# Side-chain requirements for a nanobody against an XRE-family helix-turn-helix protein

The chosen site posed a problem of mixed chemistry. Methionine, tryptophan and histidine side chains offered surfaces to pack against, but they lay among acidic side chains and the exposed backbone of helix ends and loops, which favor well-placed hydrogen-bonding partners. The target was a transcriptional regulator with an XRE-family helix-turn-helix domain, from Planctomycetota, and the binder was a nanobody. All structures and binding effects described here were computed, not measured.

Target sequence: MKQVDVKAKFGQRLRDIRNQMGWSQEHLAAVVGLDRSYVGGVERGERNISIENICKLAEALEINPAVLFEQWGT

Starting nanobody: QVQLQESGGGLVQPGGSLRLSCAASGSITSDNSMGWYRQVPGKERELVATITALGRLYFADSARGRFTISRGNAKNTVYLQMNNLKPEDTAVYYCWSWNRITLEPATWGQGTQVTVSS

Backbone model:
Amino acid sequence: MKQVDVKAKFGQRLRDIRNQMGWSQEHLAAVVGLDRSYVGGVERGERNISIENICKLAEALEINPAVLFEQWGT
Amino acid sequence: QVQLQESGGGLVQPGGSLRLSCAASGSITSDNSMGWYRQVPGKERELVATITALGRLYFADSARGRFTISRGNAKNTVYLQMNNLKPEDTAVYYCWSWNRITLEPATWGQGTQVTVSS
Repeated sequence: MKQVDVKAKFGQRLRDIRNQMGWSQEHLAAVVGLDRSYVGGVERGERNISIENICKLAEALEINPAVLFEQWGT
Repeated sequence: QVQLQESGGGLVQPGGSLRLSCAASGSITSDNSMGWYRQVPGKERELVATITALGRLYFADSARGRFTISRGNAKNTVYLQMNNLKPEDTAVYYCWSWNRITLEPATWGQGTQVTVSS
């Protein structure tokens, strides 16, 4: 059996937070300085995001990076 | 619980200006981002401008250079100054707010109509 897909869990958490604040993927990408396709791939669990990019996302959302690792149970 | 009330919409000629205001009541703090979205019937809401909790400004390409956003000293009011308005700016404009600490879903106002008649 495969272990929990951490890329998918992270991606869903990022999408949830982005949706809660009402931002599009395009807007989040622009704020972070990343490509729109990269942000989309992260949210779909298709990319193994680096710790540096995780911190850039958290900074753009003005949240603690730890928030992106919470509530992976849904 | 936050409630948002927009004002300042109306009918304006092309090239004209309008200033939208949004007053928040309830638990708005310095941890809230605020901003403006707009919606044309049949289309998705689109971002117009945001001022983040830490004071950073973001604008849609269609707004950049023509619109400015500012926030009142008490942080519970946001303004959108719209200059050189065009017919394609016609939409319902919604105030928006989101708290980066509570992470609850964003709060939206009821909307104010902006009509730019050709």

Residues were numbered sequentially along each chain, without an antibody numbering scheme. In the starting model, the nanobody's third binding loop, CDR3, lay against target Ile17, Gln20 and Met21. CDR2 gathered around target Glu62 and also reached His27 and Val31, while framework Tyr37 hydrogen-bonded to the backbone of target Gly22. Each mutant was built from, and compared with, the best design at that point, called the parent sequence.

## 1. L57I and A106S

The mutant combining L57I in CDR2 with A106S in CDR3 was a better predicted binder and became the parent sequence. Position 57 made no steady target contact with either side chain. Ala106 had touched target Met21 and formed a backbone hydrogen bond with Gln20. Serine added a hydroxyl that bonded to both the backbone and side chain of Gln20, making it the likelier contributor, although this pair could not separate the effects.

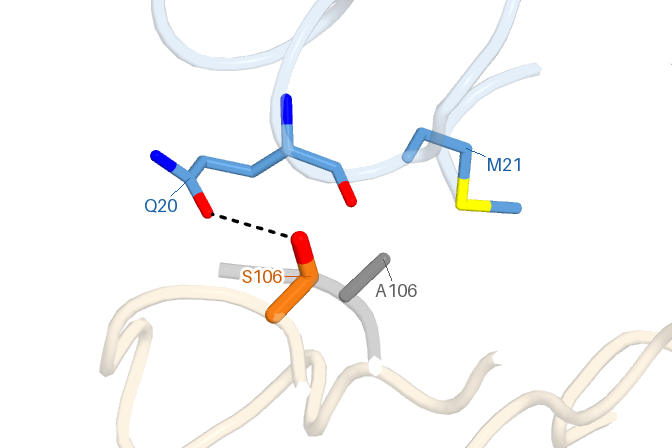
A106S beside target Gln20 and Met21, with the old side chain in gray, the new one in orange and target residues in blue. The close-ups each come from a single predicted structure, whose polar contacts are dashed; the text counts only contacts that most of the models share.

## 2. A53V and R56S

Together, the CDR2 substitutions A53V and R56S were predicted to be very harmful, and both were discarded. Val53 kept alanine's backbone hydrogen bond to target Glu62. Arg56 had formed a salt bridge with Glu62 and bonded to the backbone of target Glu59, whereas the short serine only grazed Glu62. Binder Tyr37 also lost its hold on target Met21 and Gly22. Either lost reach at 56 or added bulk at 53 could have been responsible.

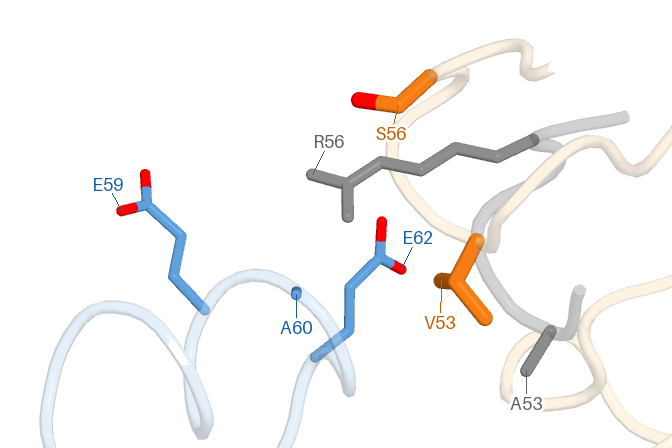
R56S and A53V near target Glu59, Ala60 and Glu62.

## 3. S33A

S33A, in CDR1, gave a poorer predicted binder and was dropped. Serine had lightly touched target Met21 and Glu62, and alanine made no steady contact at all. Removing the hydroxyl may have left a loosely filled part of the interface emptier still.

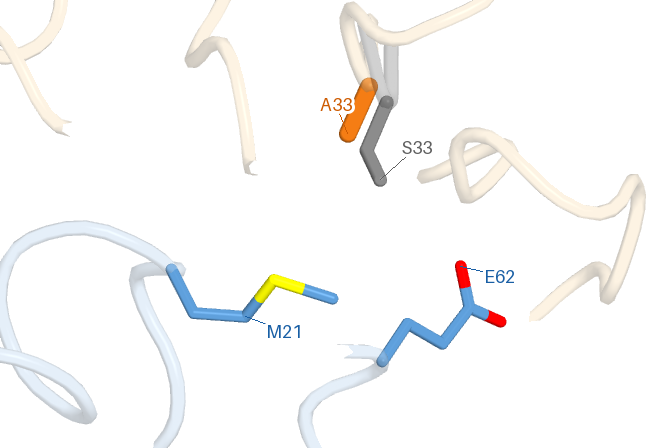
S33A with target Met21 and Glu62.

## 4. S33F

S33F was predicted to be helpful and was carried forward. Where serine had hardly reached the target, phenylalanine packed against Met21, Trp23, Leu61 and Glu62. The ring probably filled space between largely nonpolar side chains, consistent with the poorer prediction for alanine. Binder Trp96 and Ser106 also gained hydrogen bonds to the backbone of target Met21, although binder Tyr37 lost its own and Arg56 lost its salt bridge with target Glu62.

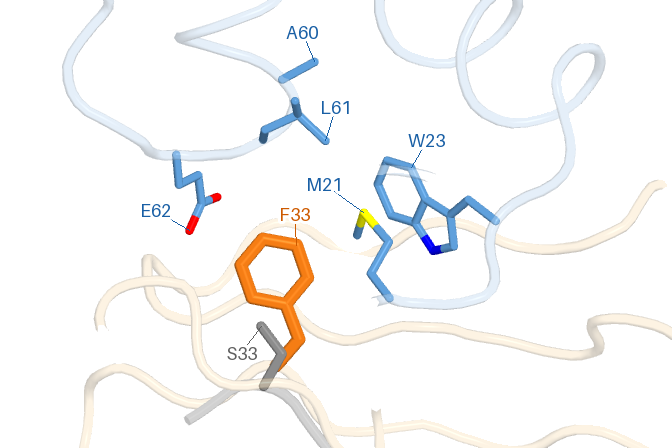
S33F among target Met21, Trp23, Ala60, Leu61 and Glu62.

## 5. L103Q

The CDR3 mutant L103Q was a poorer predicted binder, so leucine was retained. Leu103 had brushed target Arg13, Gln20, Ile63 and Val67. Gln103 instead made a hydrogen bond to Gln20 through its backbone, while binder Ser106 lost its bond to the target Met21 backbone. Even loose nonpolar cover near Ile63 and Val67 may have been worth more than the new polar contact.

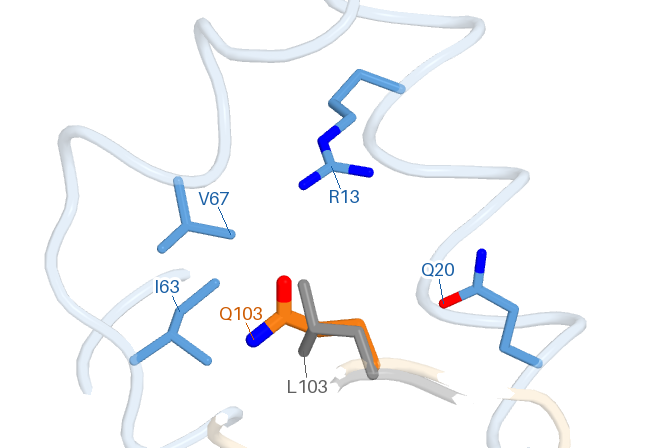
L103Q with target Arg13, Gln20, Ile63 and Val67.

## 6. I57L

Restoring leucine in CDR2 with I57L was predicted to be harmless, but offered no gain, and isoleucine stayed. Neither isomer made steady contact with the target. This indifference supported the inference that A106S had supplied the benefit in the first mutant, although the background now included binder Phe33.

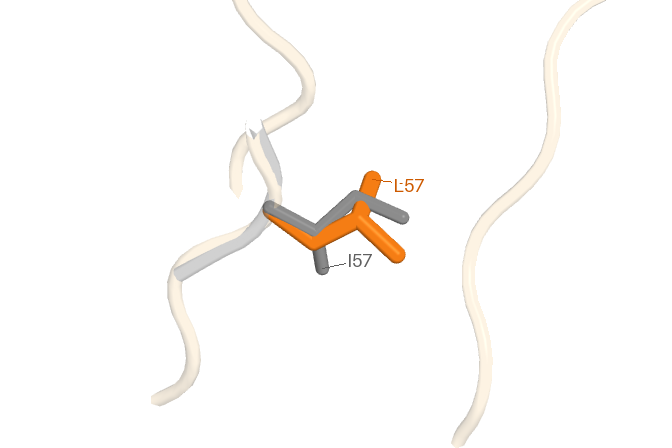
I57L, with no target residue close enough to be drawn.

## 7. R56N

R56N was predicted to be neutral, and the parent sequence was kept. In this background, binder Arg56 had formed a salt bridge with target Glu59 and bonded to its backbone. Asparagine exchanged these for a hydrogen bond to target Glu62. A positive charge therefore appeared dispensable, perhaps provided that the side chain could still bond to one of these glutamates, which the earlier serine had not done.

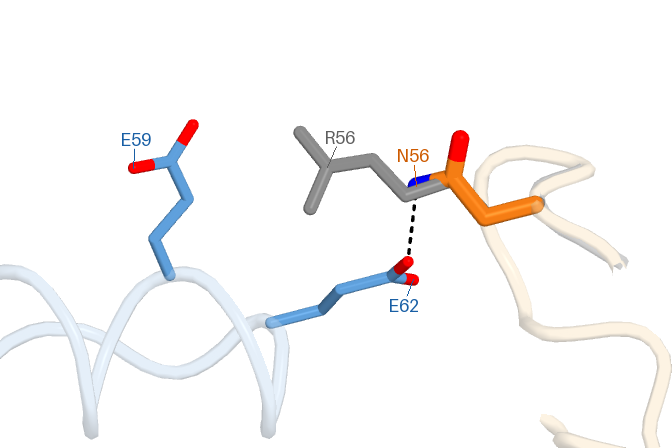
R56N near target Glu59 and Glu62.

## 8. T50Y

A better predicted binder resulted from T50Y in CDR2, and it became the parent sequence. Threonine had made only glancing contact with target Trp23 and His27. Tyrosine packed against both and hydrogen-bonded to His27, suggesting that a ring bearing a polar group suited this aromatic pair. Nearby, binder Tyr58 shifted its packing from target Val31 to His27, and binder Phe33 lost contact with target Leu61.

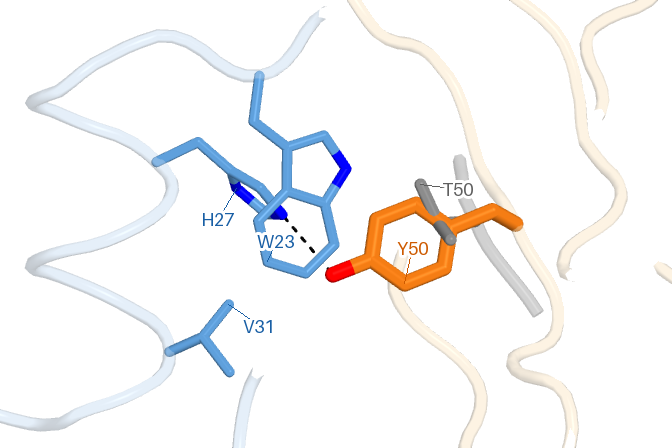
T50Y with target Trp23, His27 and Val31.

## 9. Y50L

Y50L produced a much poorer predicted binder and was rejected. Leucine still packed against target Trp23, but lost both the packing and the hydrogen bond that tyrosine had made with His27. Binder Tyr58 also left His27 for Val31, and binder Tyr37 switched its hydrogen bond from target Gly22 to Trp23. Nonpolar bulk alone was apparently no replacement for engaging the histidine.

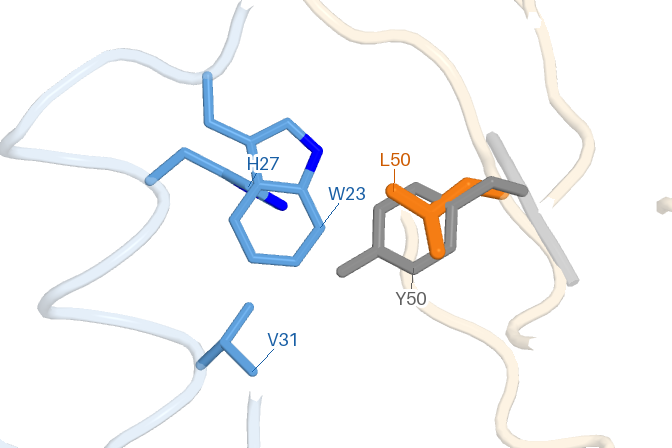
Y50L beside target Trp23, His27 and Val31.

## 10. L54R

The CDR2 substitution L54R was predicted to be harmless, with no advantage to justify keeping it. Arginine, like leucine, packed against target Glu62 and bonded to it through the binder backbone. No salt bridge appeared despite the nearby acid, so placing an opposite charge close by did not guarantee an ion pair.

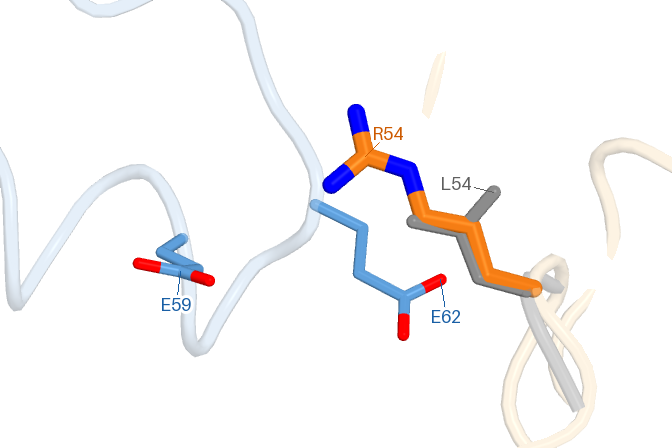
L54R near target Glu59 and Glu62.

## 11. S106T

S106T was predicted to be harmful, and serine remained. Threonine reproduced serine's hydrogen bonds to the backbone of target Gln20 and Met21, and its packing on Met21, so its own contacts did not explain the result. Elsewhere, binder Trp96 lost its bond to the Met21 backbone and binder Arg56 rearranged, losing its salt bridge with target Glu59. The extra methyl group may have disturbed a close fit.

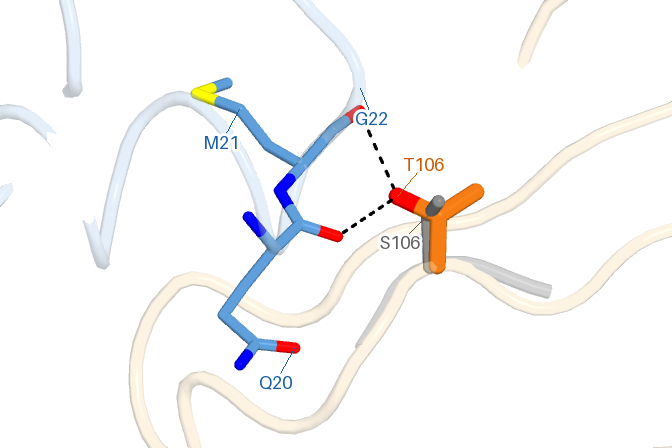
S106T against target Gln20, Met21 and Gly22.

## 12. L54N and S106L

Pairing L54N with S106L gave a poorer predicted binder, and neither was adopted. Asn54 kept leucine's contacts with target Glu62 and added a hydrogen bond. Leu106 kept the backbone pairing with target Gln20 but, lacking a hydroxyl, lost serine's side-chain bonds to the Gln20 and Met21 backbone. Binder Trp96 again lost its bond to Met21. Position 106 was the more plausible cause, though it was not isolated.

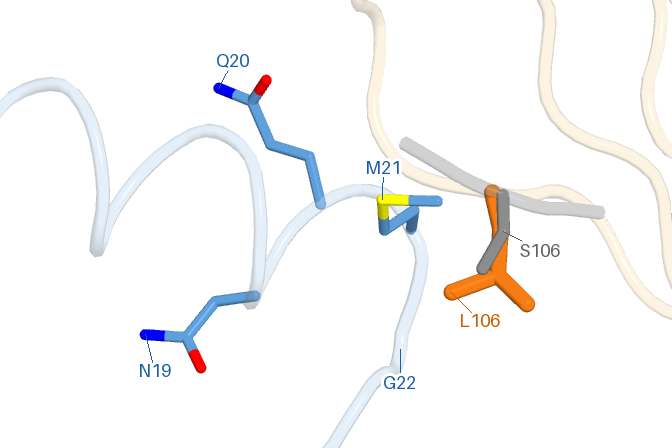
S106L with target Asn19, Gln20, Met21 and Gly22.

## 13. Y50F and T52S

The CDR2 pair Y50F and T52S was predicted to be harmful and was set aside. Without tyrosine's hydroxyl, Phe50 lost its bond and packing with target His27 and lay against Trp23 and Val31. Ser52 preserved threonine's hydrogen bond to target Glu62 but not its packing. The loss of His27 echoed Y50L, although either trimmed side chain could have contributed.

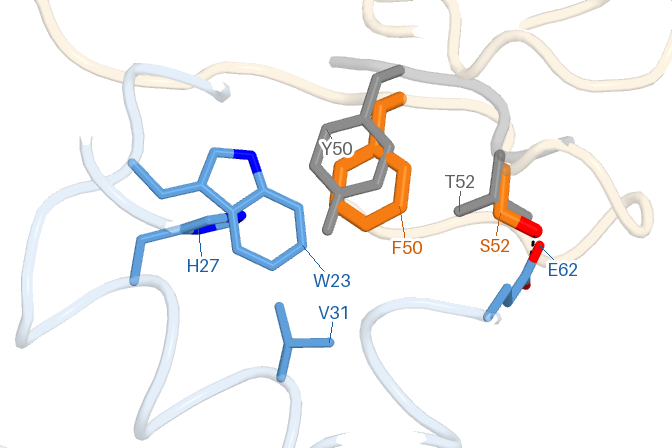
Y50F and T52S with target Trp23, His27, Val31 and Glu62.

## 14. L54Y

L54Y was neither a better nor a poorer predicted binder, leaving the parent sequence in place. Tyrosine made the same backbone hydrogen bond and packing contact with target Glu62 as leucine. Taken with L54R, this suggested that the position worked mainly through its backbone and accepted quite different side chains.

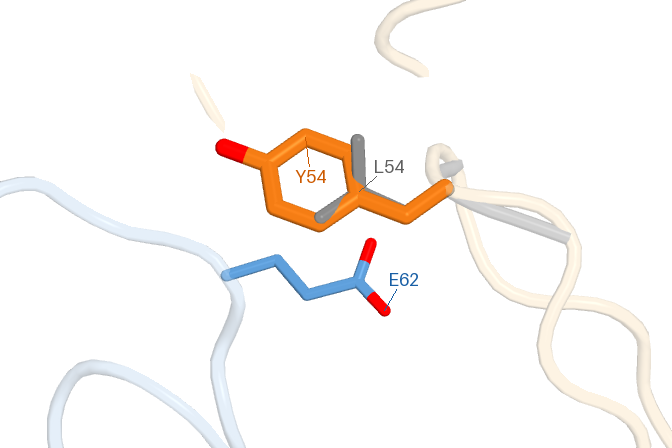
L54Y beside target Glu62.

## 15. Y50T and S106M

Combining Y50T with S106M yielded a poorer predicted binder, which was not pursued. Thr50 packed against and bonded to target Trp23 but gave up tyrosine's contacts with His27. Met106 spread over target Gln20, Met21 and Gly22, yet lacked serine's hydroxyl bonds, and binder Trp96 lost its bond to Met21. The reversal at 50 undid an earlier predicted gain, so methionine's own share remained uncertain.

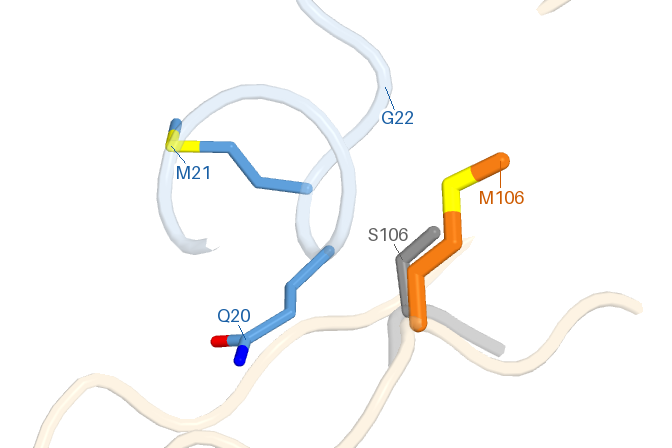
S106M against target Gln20, Met21 and Gly22.

## 16. W96L

In CDR3, W96L was predicted to be harmful, and tryptophan was kept. The indole nitrogen had donated a hydrogen bond to the backbone of target Met21, whereas leucine could only pack against that residue. Binder Tyr37 moved its bond from target Gly22 to Met21, and binder Phe33 lost contact with target Glu62. Tryptophan probably both satisfied an exposed carbonyl and helped position its neighbors.

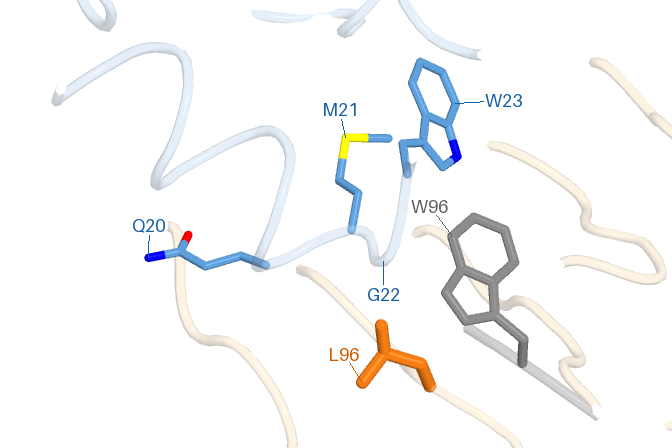
W96L with target Gln20, Met21, Gly22 and Trp23.

## 17. Y50H and L54F

Y50H and L54F together were predicted to be harmless, but did not displace the parent sequence. Like tyrosine, His50 packed against target Trp23 and His27 and hydrogen-bonded to the latter. Phe54 retained leucine's contacts with target Glu62. Although histidine was not tested alone, the result fitted a preference at position 50 for an aromatic ring able to form a hydrogen bond.

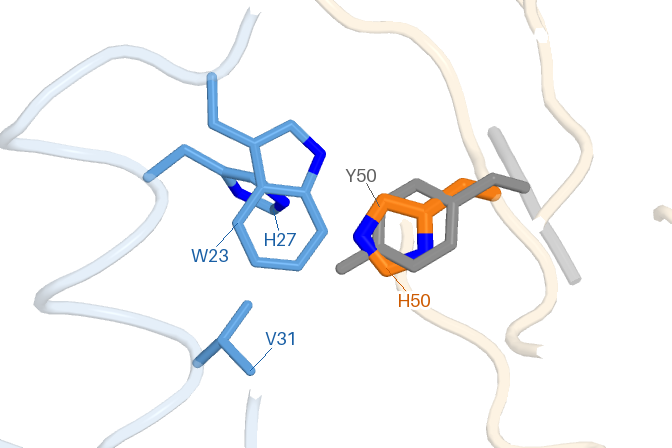
Y50H among target Trp23, His27 and Val31.

## 18. Y58K

The CDR2 mutant Y58K was a poorer predicted binder and was discarded. Tyrosine had packed against target His27, while lysine found no steady contact. Binder Tyr37 and Arg56 also lost their bonds to the backbone of target Gly22 and Glu59, respectively. A flexible, charged chain was presumably a poor substitute for a flat ring against the histidine.

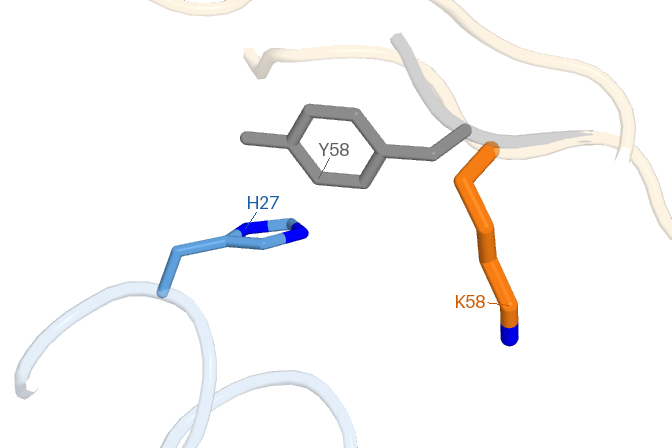
Y58K beside target His27.

## The resulting design and the preferences of the site

The best design was the mutant from section 8, which carried S33F, T50Y, L57I and A106S. It was a far better predicted binder than the starting nanobody, and its interface was modelled with confidence.

Final nanobody: QVQLQESGGGLVQPGGSLRLSCAASGSITSDNFMGWYRQVPGKERELVAYITALGRIYFADSARGRFTISRGNAKNTVYLQMNNLKPEDTAVYYCWSWNRITLEPSTWGQGTQVTVSS

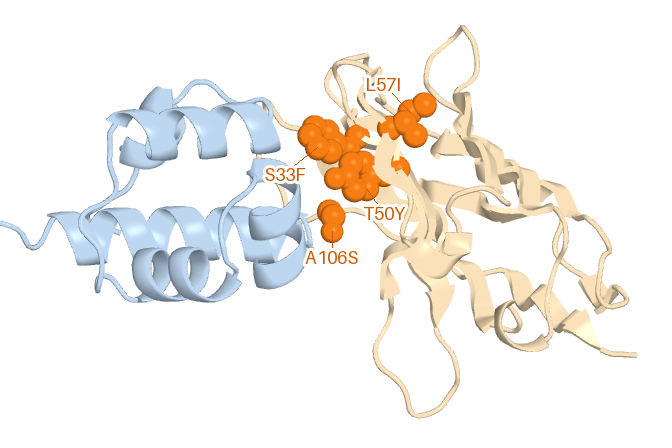
The whole final complex, with the target in pale blue, the binder in pale orange and side chains that differ from the start as orange spheres.

The predictions favored aromatic side chains over the target's Met21, Trp23 and His27. At binder position 33, phenylalanine filled space that small residues left open. Position 50 favored a ring that could also hydrogen-bond to His27, namely tyrosine or apparently histidine, with Tyr58 packing alongside. Along the target backbone from Gln20 to Gly22, the models favored well-placed donors: the small hydroxyl side chain of binder Ser106 and the indole of Trp96, accompanied by Tyr37, which was never varied.

Target Glu62 was held by binder Thr52, Arg100 and the backbone of residues 53 and 54. Position 56 accepted arginine or asparagine as a partner for the local glutamates, while positions 54 and 57 tolerated substitution without predicted gain. The predictions argued against losing contact with His27, enlarging Ser106, replacing Trp96 with leucine or Leu103 with glutamine, and combining valine at 53 with serine at 56.